Minibinder design review: ribosome-associated translation inhibitor RaiA

The target was the ribosome-associated translation inhibitor RaiA from a Candidatus Moranbacteria bacterium, possibly a single domain of it.

Target sequence: MNIEFYHKNITSLGDATRAYVEEKLEALEKQTDIRDASVDIAQNKDGMFVMHVTVRAASGTEYNAEETQESVNACVDIIQDELRTQIRRDREKTRDLKRRGGRSLKKKMTIDTNARF

Starting 72-residue binder: GPTPDEVEAAHLARLREVVAAGSPETRQQAHQVALEFEDELLARFPDPASSREIRRRTRAFVREQRALLEAQ

Structure prediction before any mutation:
Amino acid sequence: MNIEFYHKNITSLGDATRAYVEEKLEALEKQTDIRDASVDIAQNKDGMFVMHVTVRAASGTEYNAEETQESVNACVDIIQDELRTQIRRDREKTRDLKRRGGRSLKKKMTIDTNARF
Amino acid sequence: GPTPDEVEAAHLARLREVVAAGSPETRQQAHQVALEFEDELLARFPDPASSREIRRRTRAFVREQRALLEAQ
Repeated sequence: MNIEFYHKNITSLGDATRAYVEEKLEALEKQTDIRDASVDIAQNKDGMFVMHVTVRAASGTEYNAEETQESVNACVDIIQDELRTQIRRDREKTRDLKRRGGRSLKKKMTIDTNARF
Repeated sequence: GPTPDEVEAAHLARLREVVAAGSPETRQQAHQVALEFEDELLARFPDPASSREIRRRTRAFVREQRALLEAQ
């Protein structure tokens, strides 16, 4: 995947830190086809790192997460878990809709006659 | 190469120097020291098993940094 970094109020993000973030986000490709990601990193007044990640799947779906932590690797670890969960739930929803599509047509006919309540 | 404790001690010393200097850029400089500390740990200890320890040390460092800045 292509990953773009944007940072504000910091002089530089070191090479090892950048590579750590890239590795964690690239692992999401195991779950779905990803076109690109954008990573925004800033420090707030308390020295906490605020990280925003947007992941764009090949399907066109966007997944977003934001974390504020005392370390950059903590931010990306948590964001990875959050994005992993969003992708999984989105895929389960799509699978469930396909199953319900066949049954839902049958159920929808039944529900429409009973849905007056 | 240096141990994690030696890396930490060096960056804490740098942090204390930055805070003692008391420039208008002190917060930005202190935050940059914390970022450089984590970056050096990630560079020197790339084993995935180290990442929890690196996070623990970075978190403790930022808490110390916050305490030093508040004492100003």

The target site comprised the stretch from Ile10 to Tyr20, a strand and loop region from Gln43 to Phe49, and a loop and helix from Glu70 to Asp77. The binder faced it with helices 2 and 3. All structures and binding changes here were computed, not measured. Each variant was built on the incumbent, the best design up to that point.

1. With L35F/S51L, the binder was predicted to bind worse. Phe35 kept the leucine's packing on target Ile10, Leu13 and Phe49 and added Thr17 and Val72, while Leu51, like serine, lay against target Tyr20. Binder Arg63 lost its salt bridge to target Glu70. The extra hydrophobic bulk brought no net benefit, and the starting design stayed.

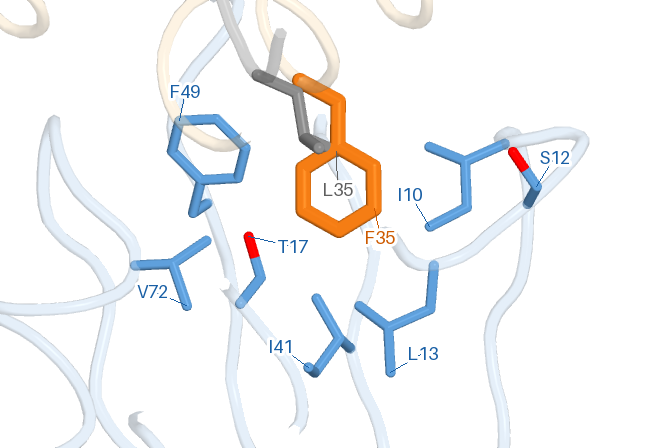
L35F with target Ile10, Leu13, Thr17, Phe49 and Val72, showing the old side chain in gray, the new in orange and the target in blue. These views use one predicted model apiece and draw its polar contacts as dashes; the text goes by what most predictions agree on, which may be fewer bonds.

2. For E38A, predicted binding was far lower, with no reliable pose. Binder Glu38 had packed along target Ser71, Val72 and Asn73 and hydrogen-bonded to the backbone of the last two. A carboxylate suits the exposed amides at the start of a helix, and alanine probably removed an anchor.

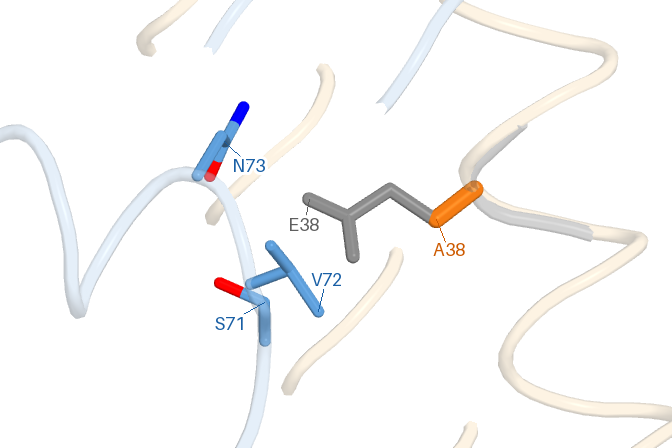
E38A, laid onto the earlier pose, with target Ser71, Val72 and Asn73.

3. Against the incumbent, R66L was a much weaker binder in the prediction. Binder Arg66 had formed a salt bridge with target Glu70, whereas leucine found no lasting contact. The hydrogen bond from binder Arg27 to the target Lys45 backbone also went, suggesting that the charge pair steadied this end of the interface.

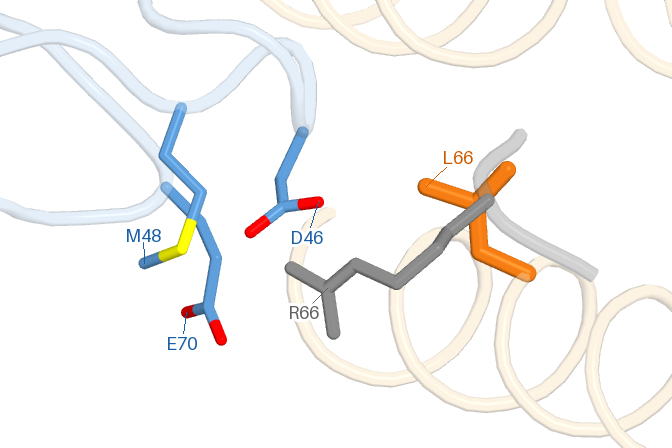
R66L with target Asp46, Met48 and Glu70.

4. If D39Y was made, the binder was expected to bind far worse, and it could not be placed with confidence. Binder Asp39 had packed on target Gly14 and hydrogen-bonded to Thr17 and the backbone of Ala16 and Thr17. This was another acid capping a helix, a job for which tyrosine was probably too large and lacked the charge.

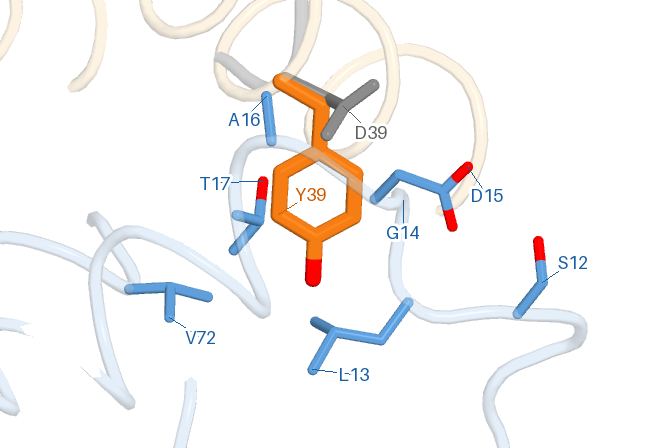
D39Y, laid onto the earlier pose, with target Gly14, Asp15, Ala16 and Thr17.

5. For D47S/R55K, predicted binding was higher, and this variant became the incumbent. Lys55 kept the arginine's salt bridge to target Asp77 and packing on Ala74, and added packing on Asn73. Binder Glu38 gained a hydrogen bond to target Ser71. Binder loop position 47 made no steady contact before or after, but the two mutations' contributions could not be separated.

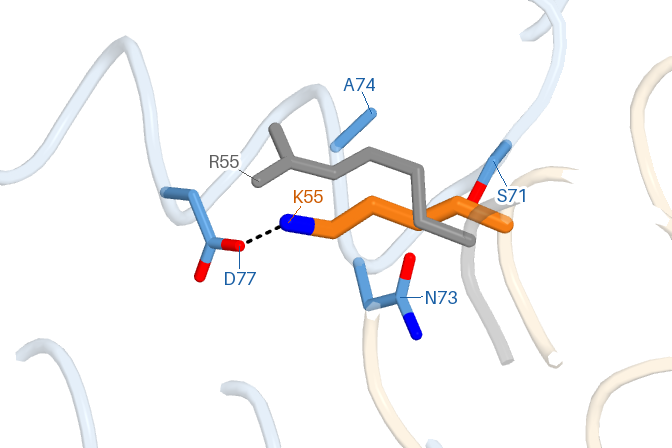
R55K with target Ser71, Asn73, Ala74 and Asp77.

6. As a variant of the incumbent, A34G/E38R/D39S/R63H was a far weaker predicted binder, without a dependable pose. It replaced both capping acids, the arginine paired with target Glu70, and an alanine that grazed target Gln43 and Phe49. Given variants 2 and 4, losing the acids was the likeliest cause.

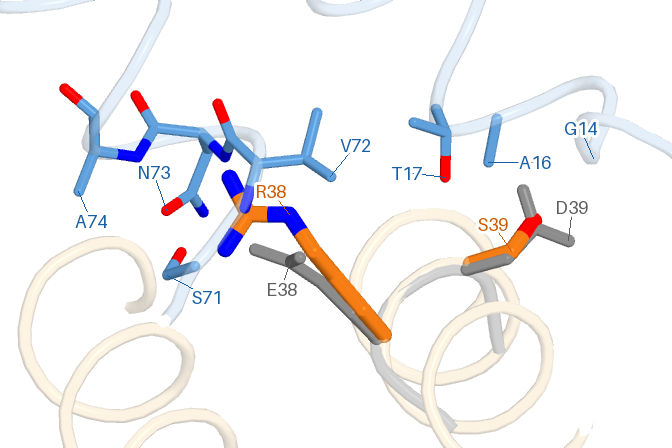
E38R/D39S, laid onto the earlier pose, with target Ala16, Thr17, Val72 and Asn73.

7. With H31N/S50G/S51H/V62G, the binder was predicted to bind better, and all four mutations were carried forward. Asn31 hydrogen-bonded to target Gln43, giving up the histidine's contacts with Gly47 and Asn44. His51 packed on target Tyr20, which serine had by then only brushed. Gly62 shed most of the valine's packing on target Gly47 and Glu70, and position 50 stayed out of contact. The polar bond and ring packing may have helped, but neither was tested alone.

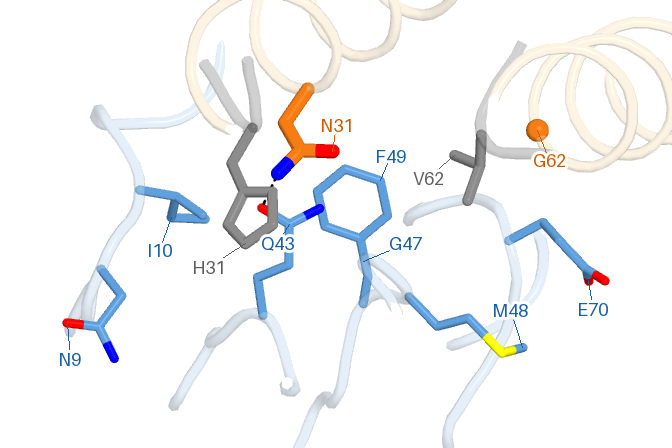
H31N/V62G with target Gln43, Gly47, Phe49 and Glu70.

8. For A34Y/K55H/T58A/R66K, computed binding was much lower. Tyr34 gained contacts with target Phe49 and Glu70, but His55 reduced the salt bridge with target Asp77 to a hydrogen bond. Ala58 lost the threonine's hydrogen bonds to target Ser71 and Asn73, and Lys66 did not keep the bridge to Glu70. Together these polar losses probably outweighed the new packing.

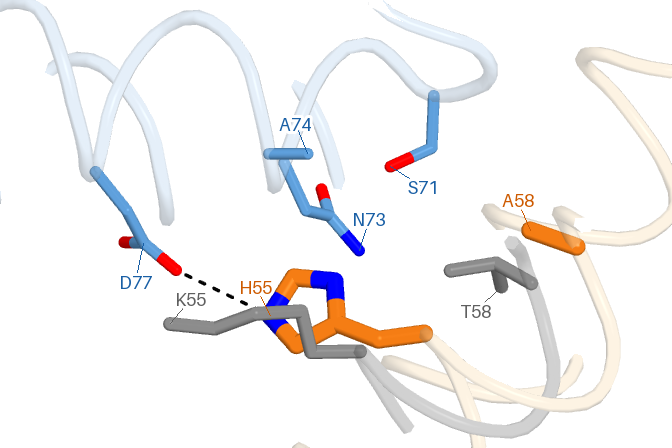
K55H/T58A with target Ser71, Asn73, Ala74 and Asp77.

9. Relative to the incumbent, E38I was modelled as a far weaker binder. Isoleucine still packed on target Ser71 but lost the glutamate's packing and hydrogen bonds at Val72 and Asn73. As with alanine, a nonpolar side chain apparently could not stand in for the carboxylate.

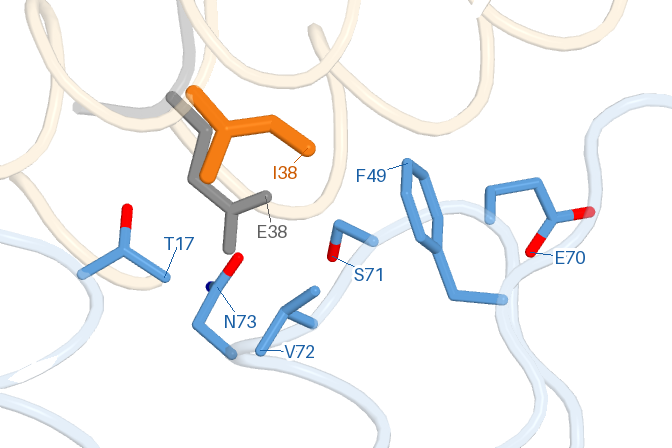
E38I with target Ser71, Val72 and Asn73.

10. If T58Q was made, the binder was predicted to bind far worse. Glutamine preserved the threonine's hydrogen bonds to target Ser71 and Asn73 and added packing on Ser71, while binder Asp39 lost packing on target Ala16. These small differences did not explain so large a drop.

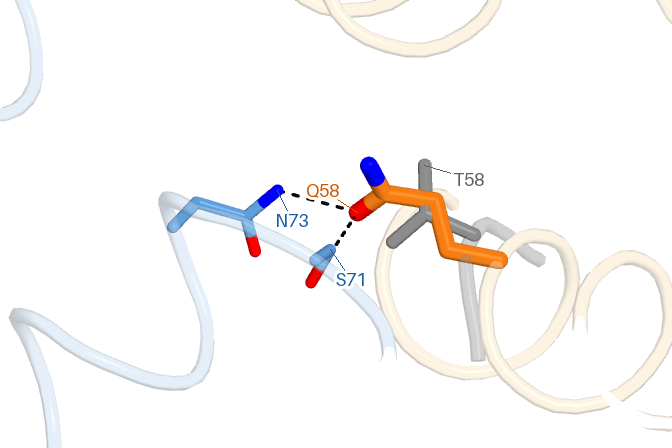
T58Q with target Ser71 and Asn73.

11. For E38H/L42Y/R59Y/R66L, expected binding was far lower, and the pose was uncertain. The variant removed the Glu38 cap and repeated R66L, losses that had each been costly alone. Any effect of replacing binder Leu42, which packed on target Ala16, Thr17 and Tyr20, or the more peripheral Arg59 was obscured.

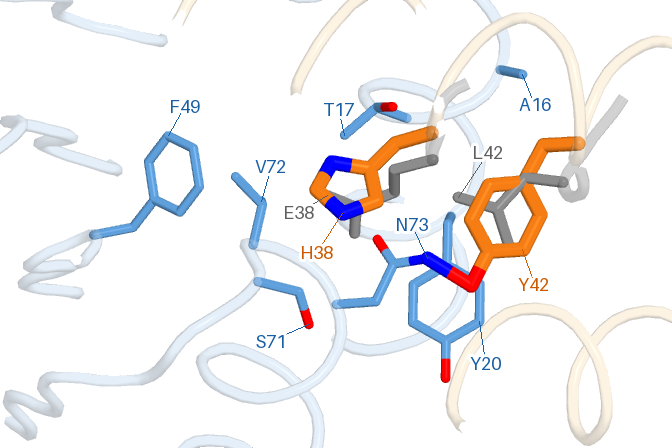
E38H/L42Y with target Ala16, Thr17, Tyr20, Ser71, Val72 and Asn73.

12. As a variant of the incumbent, A34K was a stronger predicted binder and took its place. Alanine had made no stable contact, whereas lysine formed a salt bridge with target Glu70 and hydrogen bonds to the backbone of Gly47 and Glu70. Its long, charged side chain seemed to tie two parts of the site together. Binder Asn31 shifted to backbone-mediated hydrogen bonds with target Gln43 and Asn44.

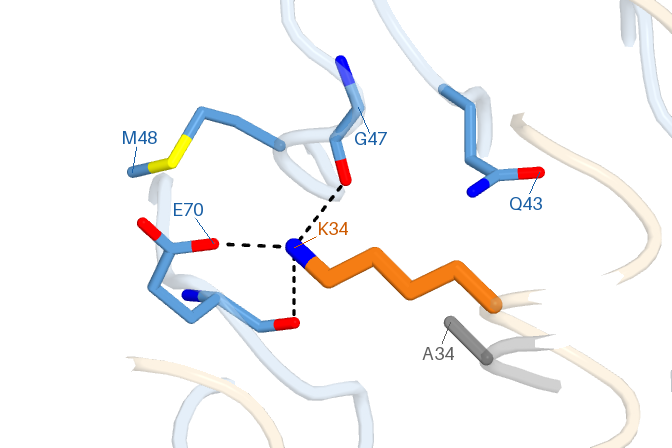
A34K with target Gln43, Gly47, Met48 and Glu70.

13. With L42M, the binder was predicted to bind about equally well, so leucine stayed. Methionine kept the packing on target Ala16 and Tyr20 and traded Thr17 for Asn73. This patch appeared to accept either medium-sized hydrophobic residue.

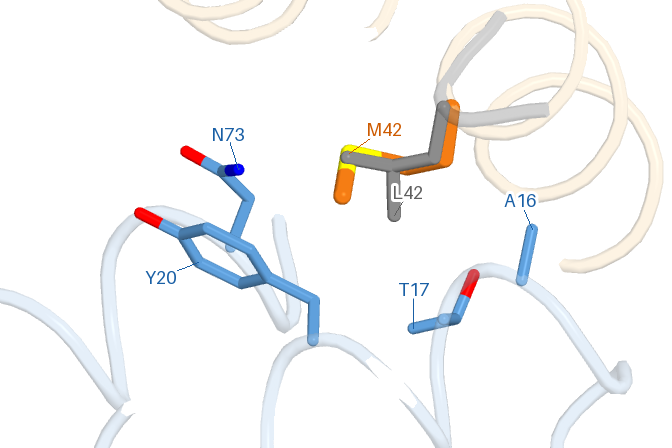
L42M with target Ala16, Thr17, Tyr20 and Asn73.

14. For I54F, predicted binding was much lower. Isoleucine had only skimmed target Asn73, and phenylalanine packed against it. Binder Glu38, however, lost its packing and backbone hydrogen bond at target Val72, so the ring may have crowded the anchor out of position.

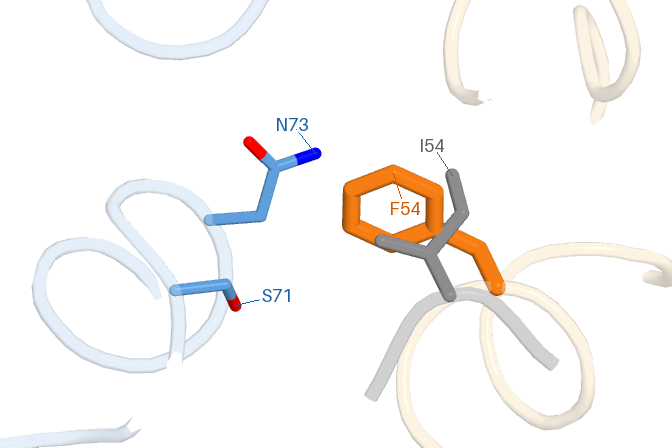
I54F with target Ser71 and Asn73.

15. Against the incumbent, K34F/E38D/D39G/H51Y was a far weaker binder in the prediction, and its pose shifted. Phe34 packed on target Glu70 and Ser71 in place of the lysine's polar bonds. The shorter Asp38 hydrogen-bonded to target Ser71 but missed the Val72 and Asn73 backbone, and Gly39 lost the cap at target Asp15 to Thr17. Tyr51 kept target Tyr20 and added a hydrogen bond to Glu23, evidently too little to compensate.

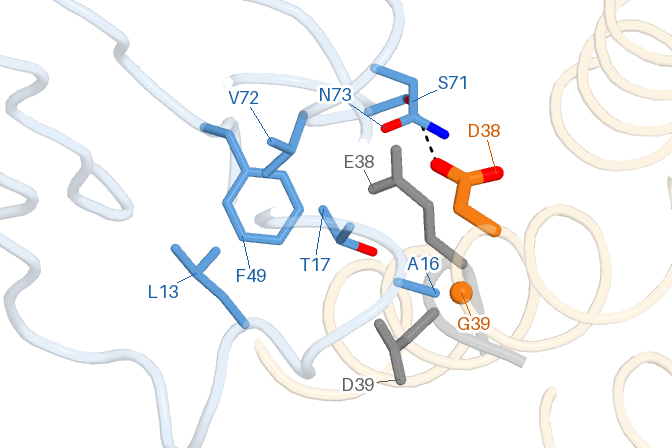
E38D/D39G with target Ala16, Thr17, Ser71, Val72 and Asn73.

16. If L35M/K55H was made, the binder was expected to bind worse, and the incumbent stood. Met35 packed on target Ile10, Leu13 and Phe49 just as leucine had. His55 contacted target Asn73 and Ala74 but lost the salt bridge to Asp77. That loss was the more plausible cause, although the mutations were not separated.

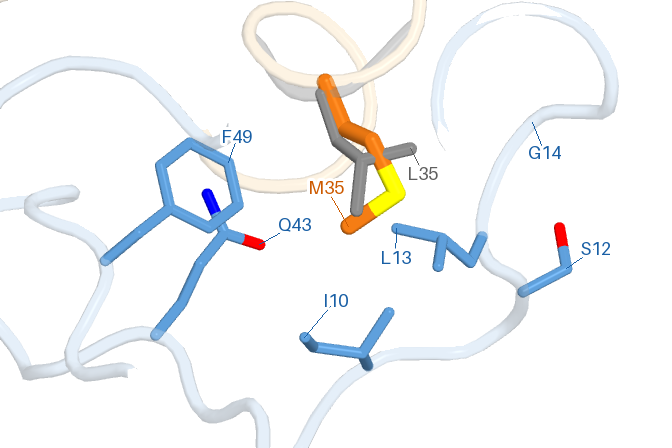
L35M with target Ile10, Leu13 and Phe49.

The best design overall was variant 12, carrying H31N/A34K/D47S/S50G/S51H/R55K/V62G. It was predicted to bind far better than the start, with a confidently modelled interface.

Final sequence: GPTPDEVEAAHLARLREVVAAGSPETRQQANQVKLEFEDELLARFPSPAGHREIKRRTRAFGREQRALLEAQ

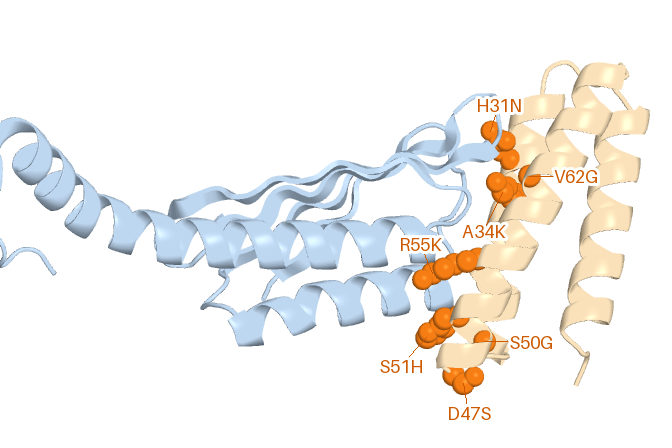
The final complex, with the target in pale blue, the binder in pale orange and the side chains that differ from the start as orange spheres.

For this target, the predictions favored two acidic anchors on the binder: Glu38 against the backbone of target Val72 and Asn73, and Asp39 against that of target Asp15 to Thr17. They also favored positive side chains, with Lys34 and Arg66 paired to target Glu70 and Lys55 to target Asp77. Moderate hydrophobic packing completed the interface, from binder Leu35 on target Ile10, Leu13 and Phe49, and from leucine or methionine at 42 on target Ala16 and Tyr20. Binder Asn31 beside target Gln43 and His51 on target Tyr20 were favored only as part of a group. The predictions argued against replacing either acid, giving up the salt bridges at binder positions 55 and 66, or enlarging Ile54 to phenylalanine or Thr58 to glutamine.